Biochemist: The target is an RloB-like protein from Bacteroidota, possibly just one domain of it.
Target sequence: MASRDIPLKIQQRLDKRKEKSIQRFNNYQEPKQTFLIICEGQNTEPDYFNGFKLGSAQVEAVGTGFNTVSLVNKAIDIKKKYSNKGRKFDQHWVVFDKDDFSAEDFNNAILIAVANGFKVAYSNQCFEYWFLLHFSAHEGHINRKRFEQLLNQHLGFAYSKDAGISSQMFNALLNTQETAIANADRIYHSFEKPHNPAIEESSTTVFQLVNELNKYL
Starting minibinder: NDDADEEQRELVRKLVEPFEEAVRDGDLDQMETIIDALMLLLGRRPSDDVEKIIRKVQEIYERARQ

Backbone model:
């Protein structure tokens, strides 16, 4: 009985993705929206975002191992590298965490990214908060070790950043993605404006990137 | 100091085109992100030309929200 609790809207998304796959096999042509997503993490973030297999969109999610300002500088270089090879994208995103970086470093990374035509999906304190929001509307501080413990409790398998596990996260979370979006959106808008991302713990704007990706399901 | 002010002015000038693109795209989230970043700079006593740019950006954003 529990295996049949997938919300109807999520099932409709799955059905639409299958339908789009069939259309591509039949040489159906629709305008594509292409995304370059430059990530701090080498497995977790890029594996999750590459899970968006969209019929009318292409996703190139790249893990770098760089952070804050160094990640943004790397993202600018990667965009230029693709452009020099004749490949351009409709949207350019950077994905990074507050972690232990100073408020100045974190906020400056956001500023430099937007000044160079990137959109930012940040998480304070870490990207795994986006995963947690699929199961819990947690607010306020939570430390990094606790994120992994809570994820294990909800996933039904041991969470890790290893590629074998990270590749499973998109599918494991798909049926609760609407809940995560609603949680993240509400929490983000509960903070005082203008936003100061570095002091808004816990929060994430990953839902904004997911919303953009979902436009092409 | 003057070097920091010039770096701030350069960053703000670089935001004009990204902001105009966000307006053309109707991307309210990106417009807000740019405005929030600009407002954080105000806490550092922006120059007159930086303040004028920020005020104009806010005016455009408010109009776009309506």
């Amino acid at each position: 009985m529990a295996s049949r609790d997938i919300p109807l809207k999520i099932q409709q998304r799955l059905d639409k993705r299958k339908e789009k796959s069939i259309q591509r096999f039949n040489n159906y042509q629709e305008p594509k929206q292409t995304f370059l997503i430059i990530c701090e993490g080498q497995n977790t973030e890029p594996d999750y975002f590459n899970g968006f297999k969209l019929g009318s969109a292409q996703v190139e999610a790249v893990g770098t191992g760089f952070n804050t300002v160094s990640l943004v500088n790397k993202a600018i270089d990667i965009k230029k590298k693709y452009s020099n090879k004749g490949r351009k994208f409709d949207q350019h995103w950077v994905v990074f965490d507050k972690d232990d970086f100073s408020a100045e470093d974190f906020n400056n990374a956001i500023l430099i990214a937007v000044a160079n035509g990137f959109k930012v999906a940040y998480s304070n304190q870490c990207f795994e908060y986006w995963f947690l929001l699929h199961f819990s509307a947690h607010e306020g501080h939570i430390n990094r070790k606790r994120f992994e413990q809570l994820l294990n409790q909800h996933l039904g398998f041991a969470y890790s950043k290893d590629a074998g596990i990270s590749s499973q996260m998109f599918n494991a979370l798909l049926n609760t993605q609407e809940t995560a979006i609603a949680n993240a959106d509400r929490i983000y808008h509960s903070f005082e404006k203008p936003h100061n991302p570095a002091i808004e713990e816990s929060s994430t704007t990953v839902f904004q990137l997911v919303n953009e990706l979902n436009k092409y399901l | 100091n003057d070097d920091a002010d010039e770096e701030q002015r350069e960053l703000v000038r670089k935001l004009v085109e990204p902001f105009e693109e966000a307006v053309r795209d109707g991307d309210l989230d990106q417009m807000e992100t740019i405005i929030d970043a600009l407002m954080l700079l105000l806490g550092r006593r922006p120059s007159d030309d930086v303040e004028k740019i920020i005020r104009k950006v806010q005016e455009i954003y408010e109009r776009a929200r309506q």
Where is the site?

Structural biologist: It spans a helical face carrying the target's N107, I110, L111, V114 and A115, the strand residue K119, a loop containing K193, P194 and H195, and helical positions such as Q208. The binder approaches with its first two helices. All structures and changes in binding here are predictions, not measurements.

Biochemist: Round one substitutes D36Y and L40Q in the binder's second helix. What happens?

Structural biologist: Predicted binding is weaker. D36 lay against the target's P194 and H195, hydrogen bonding to the H195 backbone. Tyrosine gives up that bond and P194, bonding instead to N107 and N196, while residue 40 moves from N196 to N107. The binder repositions and loses its salt bridge from D27 to the target's K119. The ring may be too bulky here, but either substitution could be responsible.

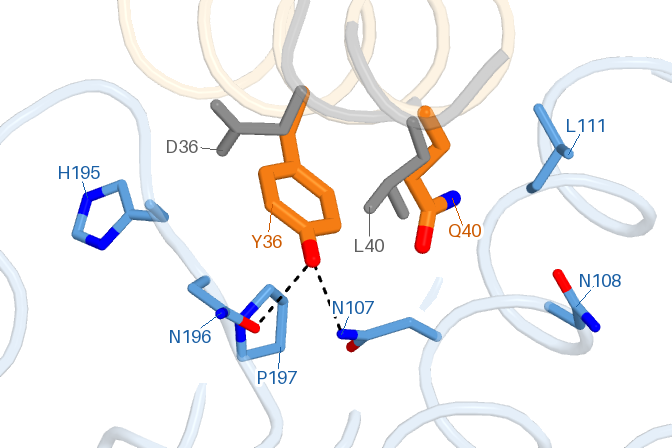
D36Y and L40Q near the target's N107, H195, N196 and P197, with old side chains gray, new ones orange and target residues blue. Throughout, dashed lines are the polar contacts of just the one model drawn; the description keeps to bonds found in a majority of the models.

Biochemist: What about E6R with D29Y?

Structural biologist: Predicted binding is essentially unchanged, so the starting design remains the current lead. Residue 6, in the first helix, stays clear of the target. At the start of the second helix, D29 touched the target's Q208; tyrosine adds Y188, H189 and F207, plus a hydrogen bond to D185. The contacts don't explain why this broader footprint brings no gain.

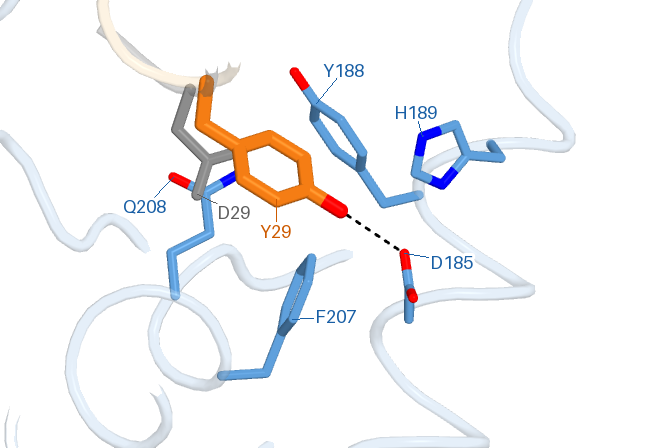
D29Y with the target's D185, Y188, H189, F207 and Q208.

Biochemist: And Q30L with A37L, both in the second helix?

Structural biologist: This pair outperforms the start in silico by a wide margin and becomes the current lead. A37 only grazed the target's L111, whereas leucine reaches N107, I110, L111 and P197. Residue 30 exchanges contact with K119 and a hydrogen bond to the F118 backbone for contact with V114. Both leucines plausibly shield greasy target surface from water, though their contributions can't be separated.

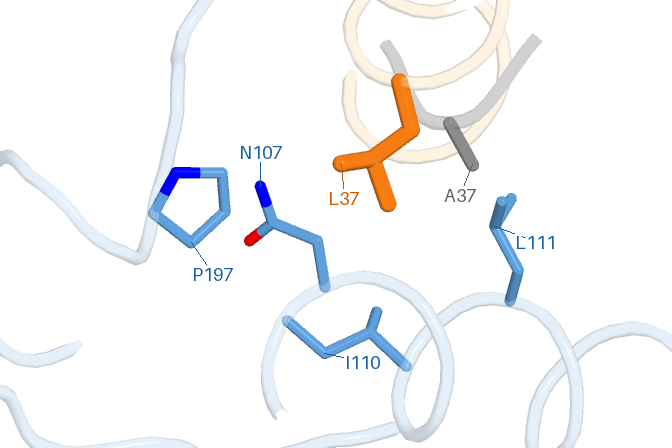
A37L with the target's N107, I110, L111 and P197.

Biochemist: How do R9K and D36N fare?

Structural biologist: They underperform the current lead in silico. Residue 9, in the first helix, has no lasting contact in either form. Asparagine at 36 still touches the target's H195 but loses its backbone hydrogen bond and the contact with P194; the D27 salt bridge also goes. Since the two side chains at 36 are similar in size, I suspect aspartate's charged carboxylate matters.

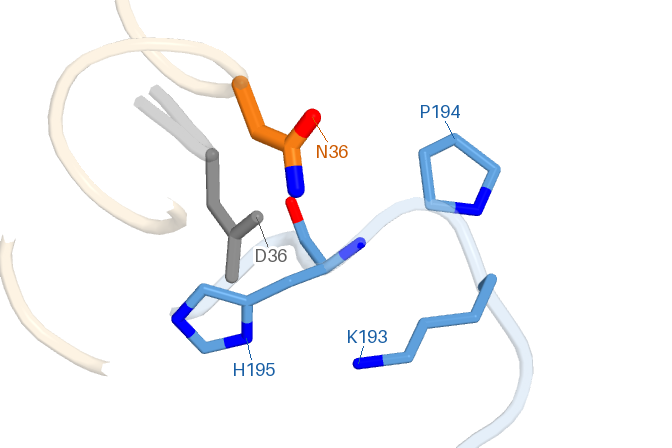
D36N beside the target's K193, P194 and H195.

Biochemist: What do L15K and L40N do?

Structural biologist: Predicted binding is much weaker, and the model can no longer place the binder reliably. L15, in the first helix, covered the target's L111, V114 and A115, while L40 rested against P194 and N196. Putting a charge on L15's nonpolar patch is probably costly, although the asparagine may contribute too.

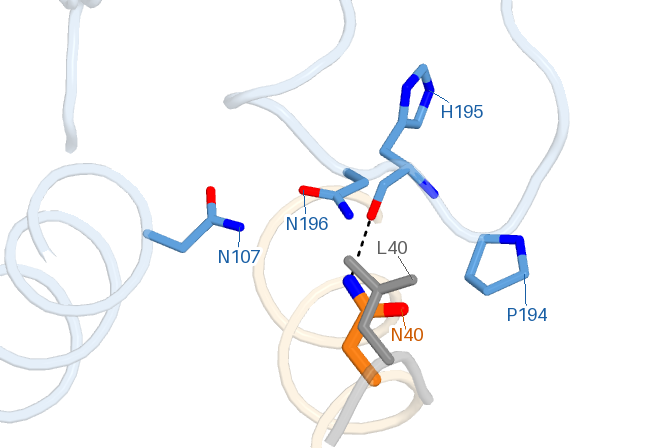
L40N with the target's N107, P194, H195 and N196.

Biochemist: Next, L11Y in the first helix, with D29Y?

Structural biologist: The pair underperforms badly in silico. L11 touched the target's L111 and I112; tyrosine keeps only L111. Y29 retains Q208 and hydrogen bonds to N211. Elsewhere, the binder's L37 loses N107 and P197, and its K14 loses a hydrogen bond to N116. D29Y was tolerated in round two, so suspicion falls on the larger residue at 11, though the background has changed.

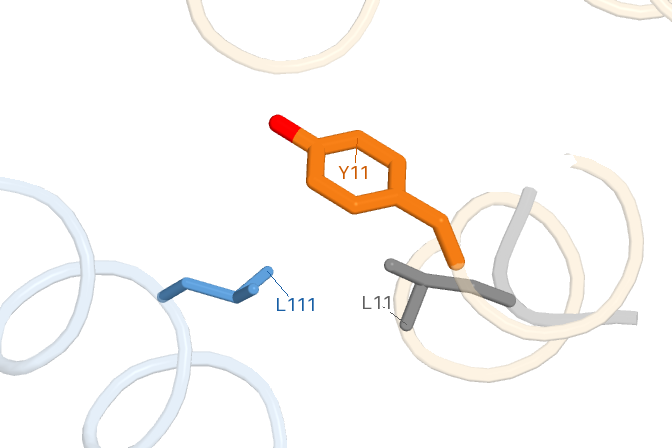
L11Y next to the target's L111.

Biochemist: And L37H on its own?

Structural biologist: Here predicted binding is weaker. Histidine still meets the target's I110, L111 and P197, but no longer N107. With only one substitution, the cost belongs to this position: a flat, polar ring probably suits that hydrophobic surface less well than leucine.

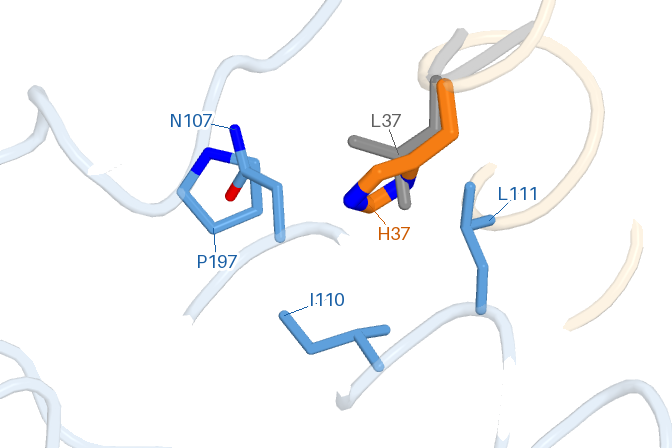
L37H among the target's N107, I110, L111 and P197.

Biochemist: What comes of P18Q, in the first helix?

Structural biologist: Predicted binding is stronger, and this becomes the current lead. Proline merely brushed the target's V114 and A115; glutamine sits against A115. The binder settles differently, bringing its K14 to A115, L37 to V114 and L41 to L111, while L15 leaves L111, D29 leaves Q208 and L30 leaves V114. Proline lacks the backbone NH that helices use for hydrogen bonding, so the benefit may come from a more regular helix as much as from the new side chain.

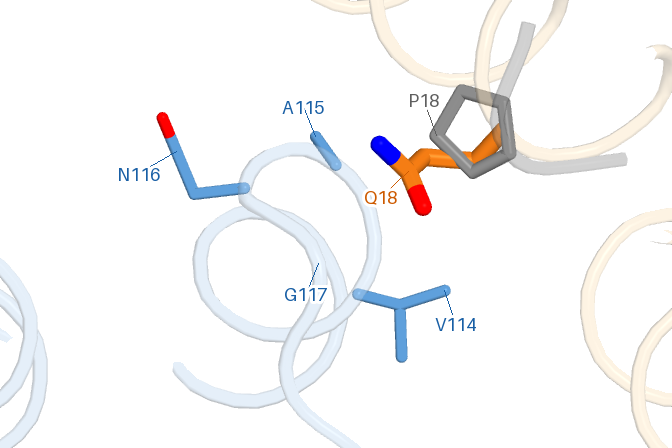
P18Q beside the target's V114, A115, N116 and G117.

Biochemist: Does R65Q, in the third helix, make a difference?

Structural biologist: Predicted binding stays level. Neither arginine nor glutamine engages the target consistently, which probably explains why removing the charge matters so little.

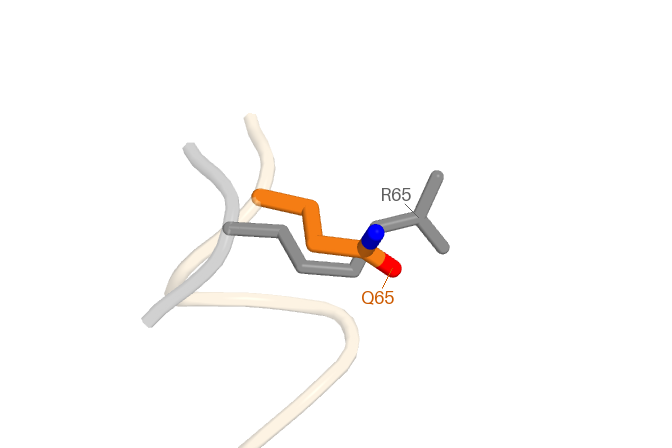
R65Q, with no target residue near enough to be drawn.

Biochemist: How about L40M with R65K?

Structural biologist: That matches the current lead in silico and isn't kept. Residue 65 remains out of contact, and residue 40 switches from the target's N196 to N107. Methionine, also nonpolar, seems an adequate stand-in for leucine here.

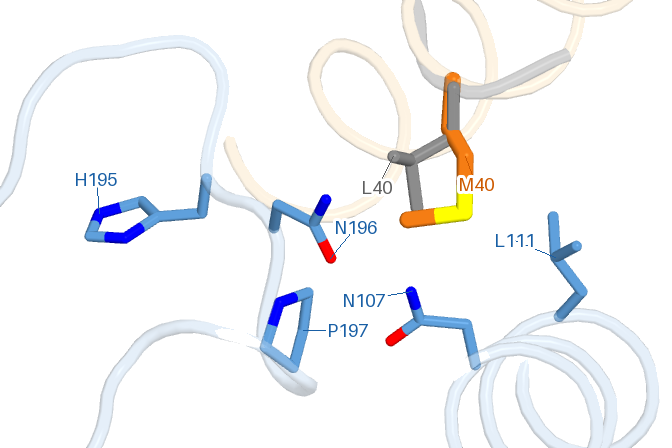
L40M near the target's N107, L111, H195, N196 and P197.

Biochemist: And K14M with L37M?

Structural biologist: Again, predicted binding hardly moves, so the current lead stands. In the first helix, M14 touches the target's A115 and N116 but lacks lysine's hydrogen bond to N116. M37 keeps I110 and L111, trading V114 for P197. This fits a preference for a sizeable nonpolar side chain at 37, though the two substitutions could offset each other.

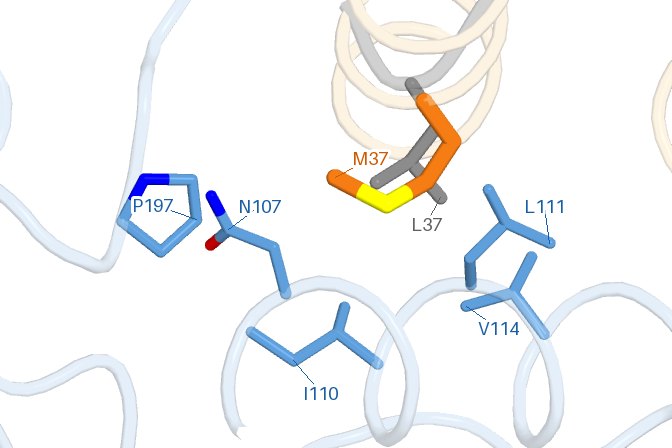
L37M with the target's N107, I110, L111, V114 and P197.

Biochemist: What is the result for L11F with D36F?

Structural biologist: They underperform the current lead in silico. F11 adds the target's A115 to L111 and I112. F36 leaves P194 and spreads over N107, H195, N196 and P197, while the binder's Q18 loses A115 and L40 loses N196. The rings reach more surface but may nudge their neighbors out of place. Neither can be blamed alone.

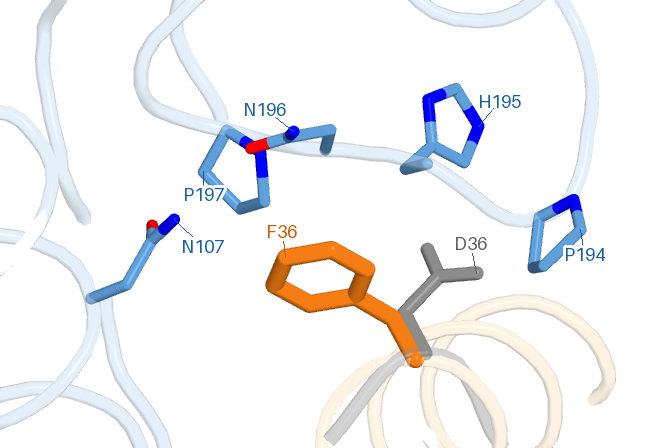
D36F with the target's N107, P194, H195, N196 and P197.

Biochemist: What about L41I, in the second helix?

Structural biologist: There is no real change in predicted binding, and leucine stays. Both isomers contact the target's L111, suggesting that the exact branching is unimportant there.

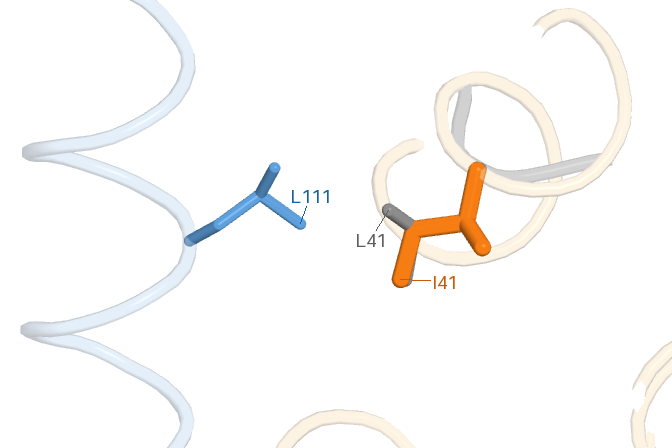
L41I next to the target's L111.

Biochemist: And K14M paired with L37D?

Structural biologist: Predicted binding is far weaker, with no trustworthy placement of the binder. K14 had contacted the target's A115 and N116, and L37 had covered I110, L111 and V114. Because K14M was tolerated alongside L37M, aspartate is the likely cause: burying a carboxylate there would strip away its water without offering a charged partner.

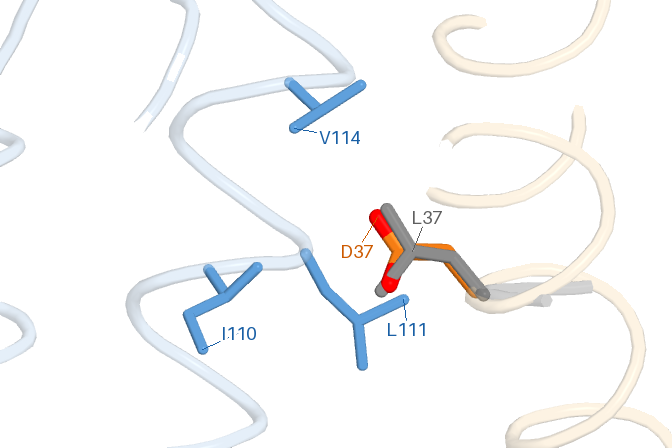
L37D overlaid on the earlier design's pose, with the target's I110, L111 and V114.

Biochemist: How does K14M do with M39H, in the second helix?

Structural biologist: This combination outperforms the current lead in silico and replaces it. M14 keeps the target's A115 without the N116 hydrogen bond, and H39 contacts P194, as methionine did. The binder adjusts its position: L15 regains L111, D29 regains Q208 and D36 bonds to the H195 backbone again, while L11 leaves L111 and L40 leaves N196. Histidine's ring may sit well against proline, but neither substitution is tested alone, and the gain could reflect the overall fit.

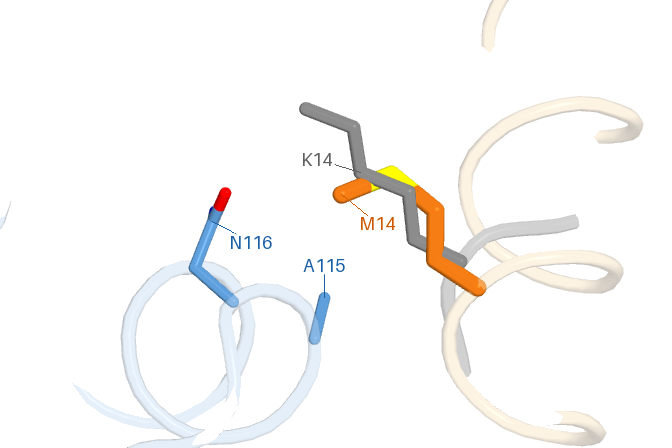
K14M beside the target's A115 and N116.

Biochemist: Which design is best overall?

Structural biologist: That one, carrying K14M, P18Q, Q30L, A37L and M39H. Its predicted binding is much stronger than the starting design's, and its interface is modelled with confidence.
Final sequence: NDDADEEQRELVRMLVEQFEEAVRDGDLDLMETIIDLLHLLLGRRPSDDVEKIIRKVQEIYERARQ

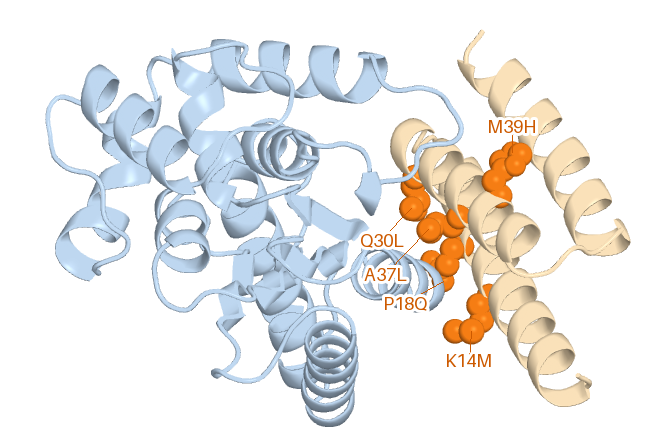
The final complex, with the target pale blue, the binder pale orange and side chains that differ from the start shown as orange spheres.

Biochemist: So what does this target want from a binder?

Structural biologist: The predictions favor nonpolar cover for the target's L111, V114 and A115, supplied by the binder's L15, I34, L37 and L41. Position 37 has the clearest preference, for leucine or perhaps methionine, while 41 also accepts isoleucine. Glutamine is favored over proline at 18, beside A115. L30, M14 and H39 belong to improved designs, but each arrived with a partner.

Around that center, the predictions favor keeping aspartate at 36, against the target's P194 and H195. The final model also has salt bridges from the binder's D27 and E32 to the target's K119 and K193, and a hydrogen bond from binder R44 to target N108, none probed by substitution.

They argue against histidine or aspartate at 37. Lysine at 15, aromatic rings at 11 or 36, and polar amides at 36 or 40 also look best avoided, though that evidence comes from paired substitutions. Touching more of the target is not enough; the side chain has to suit the surface it meets.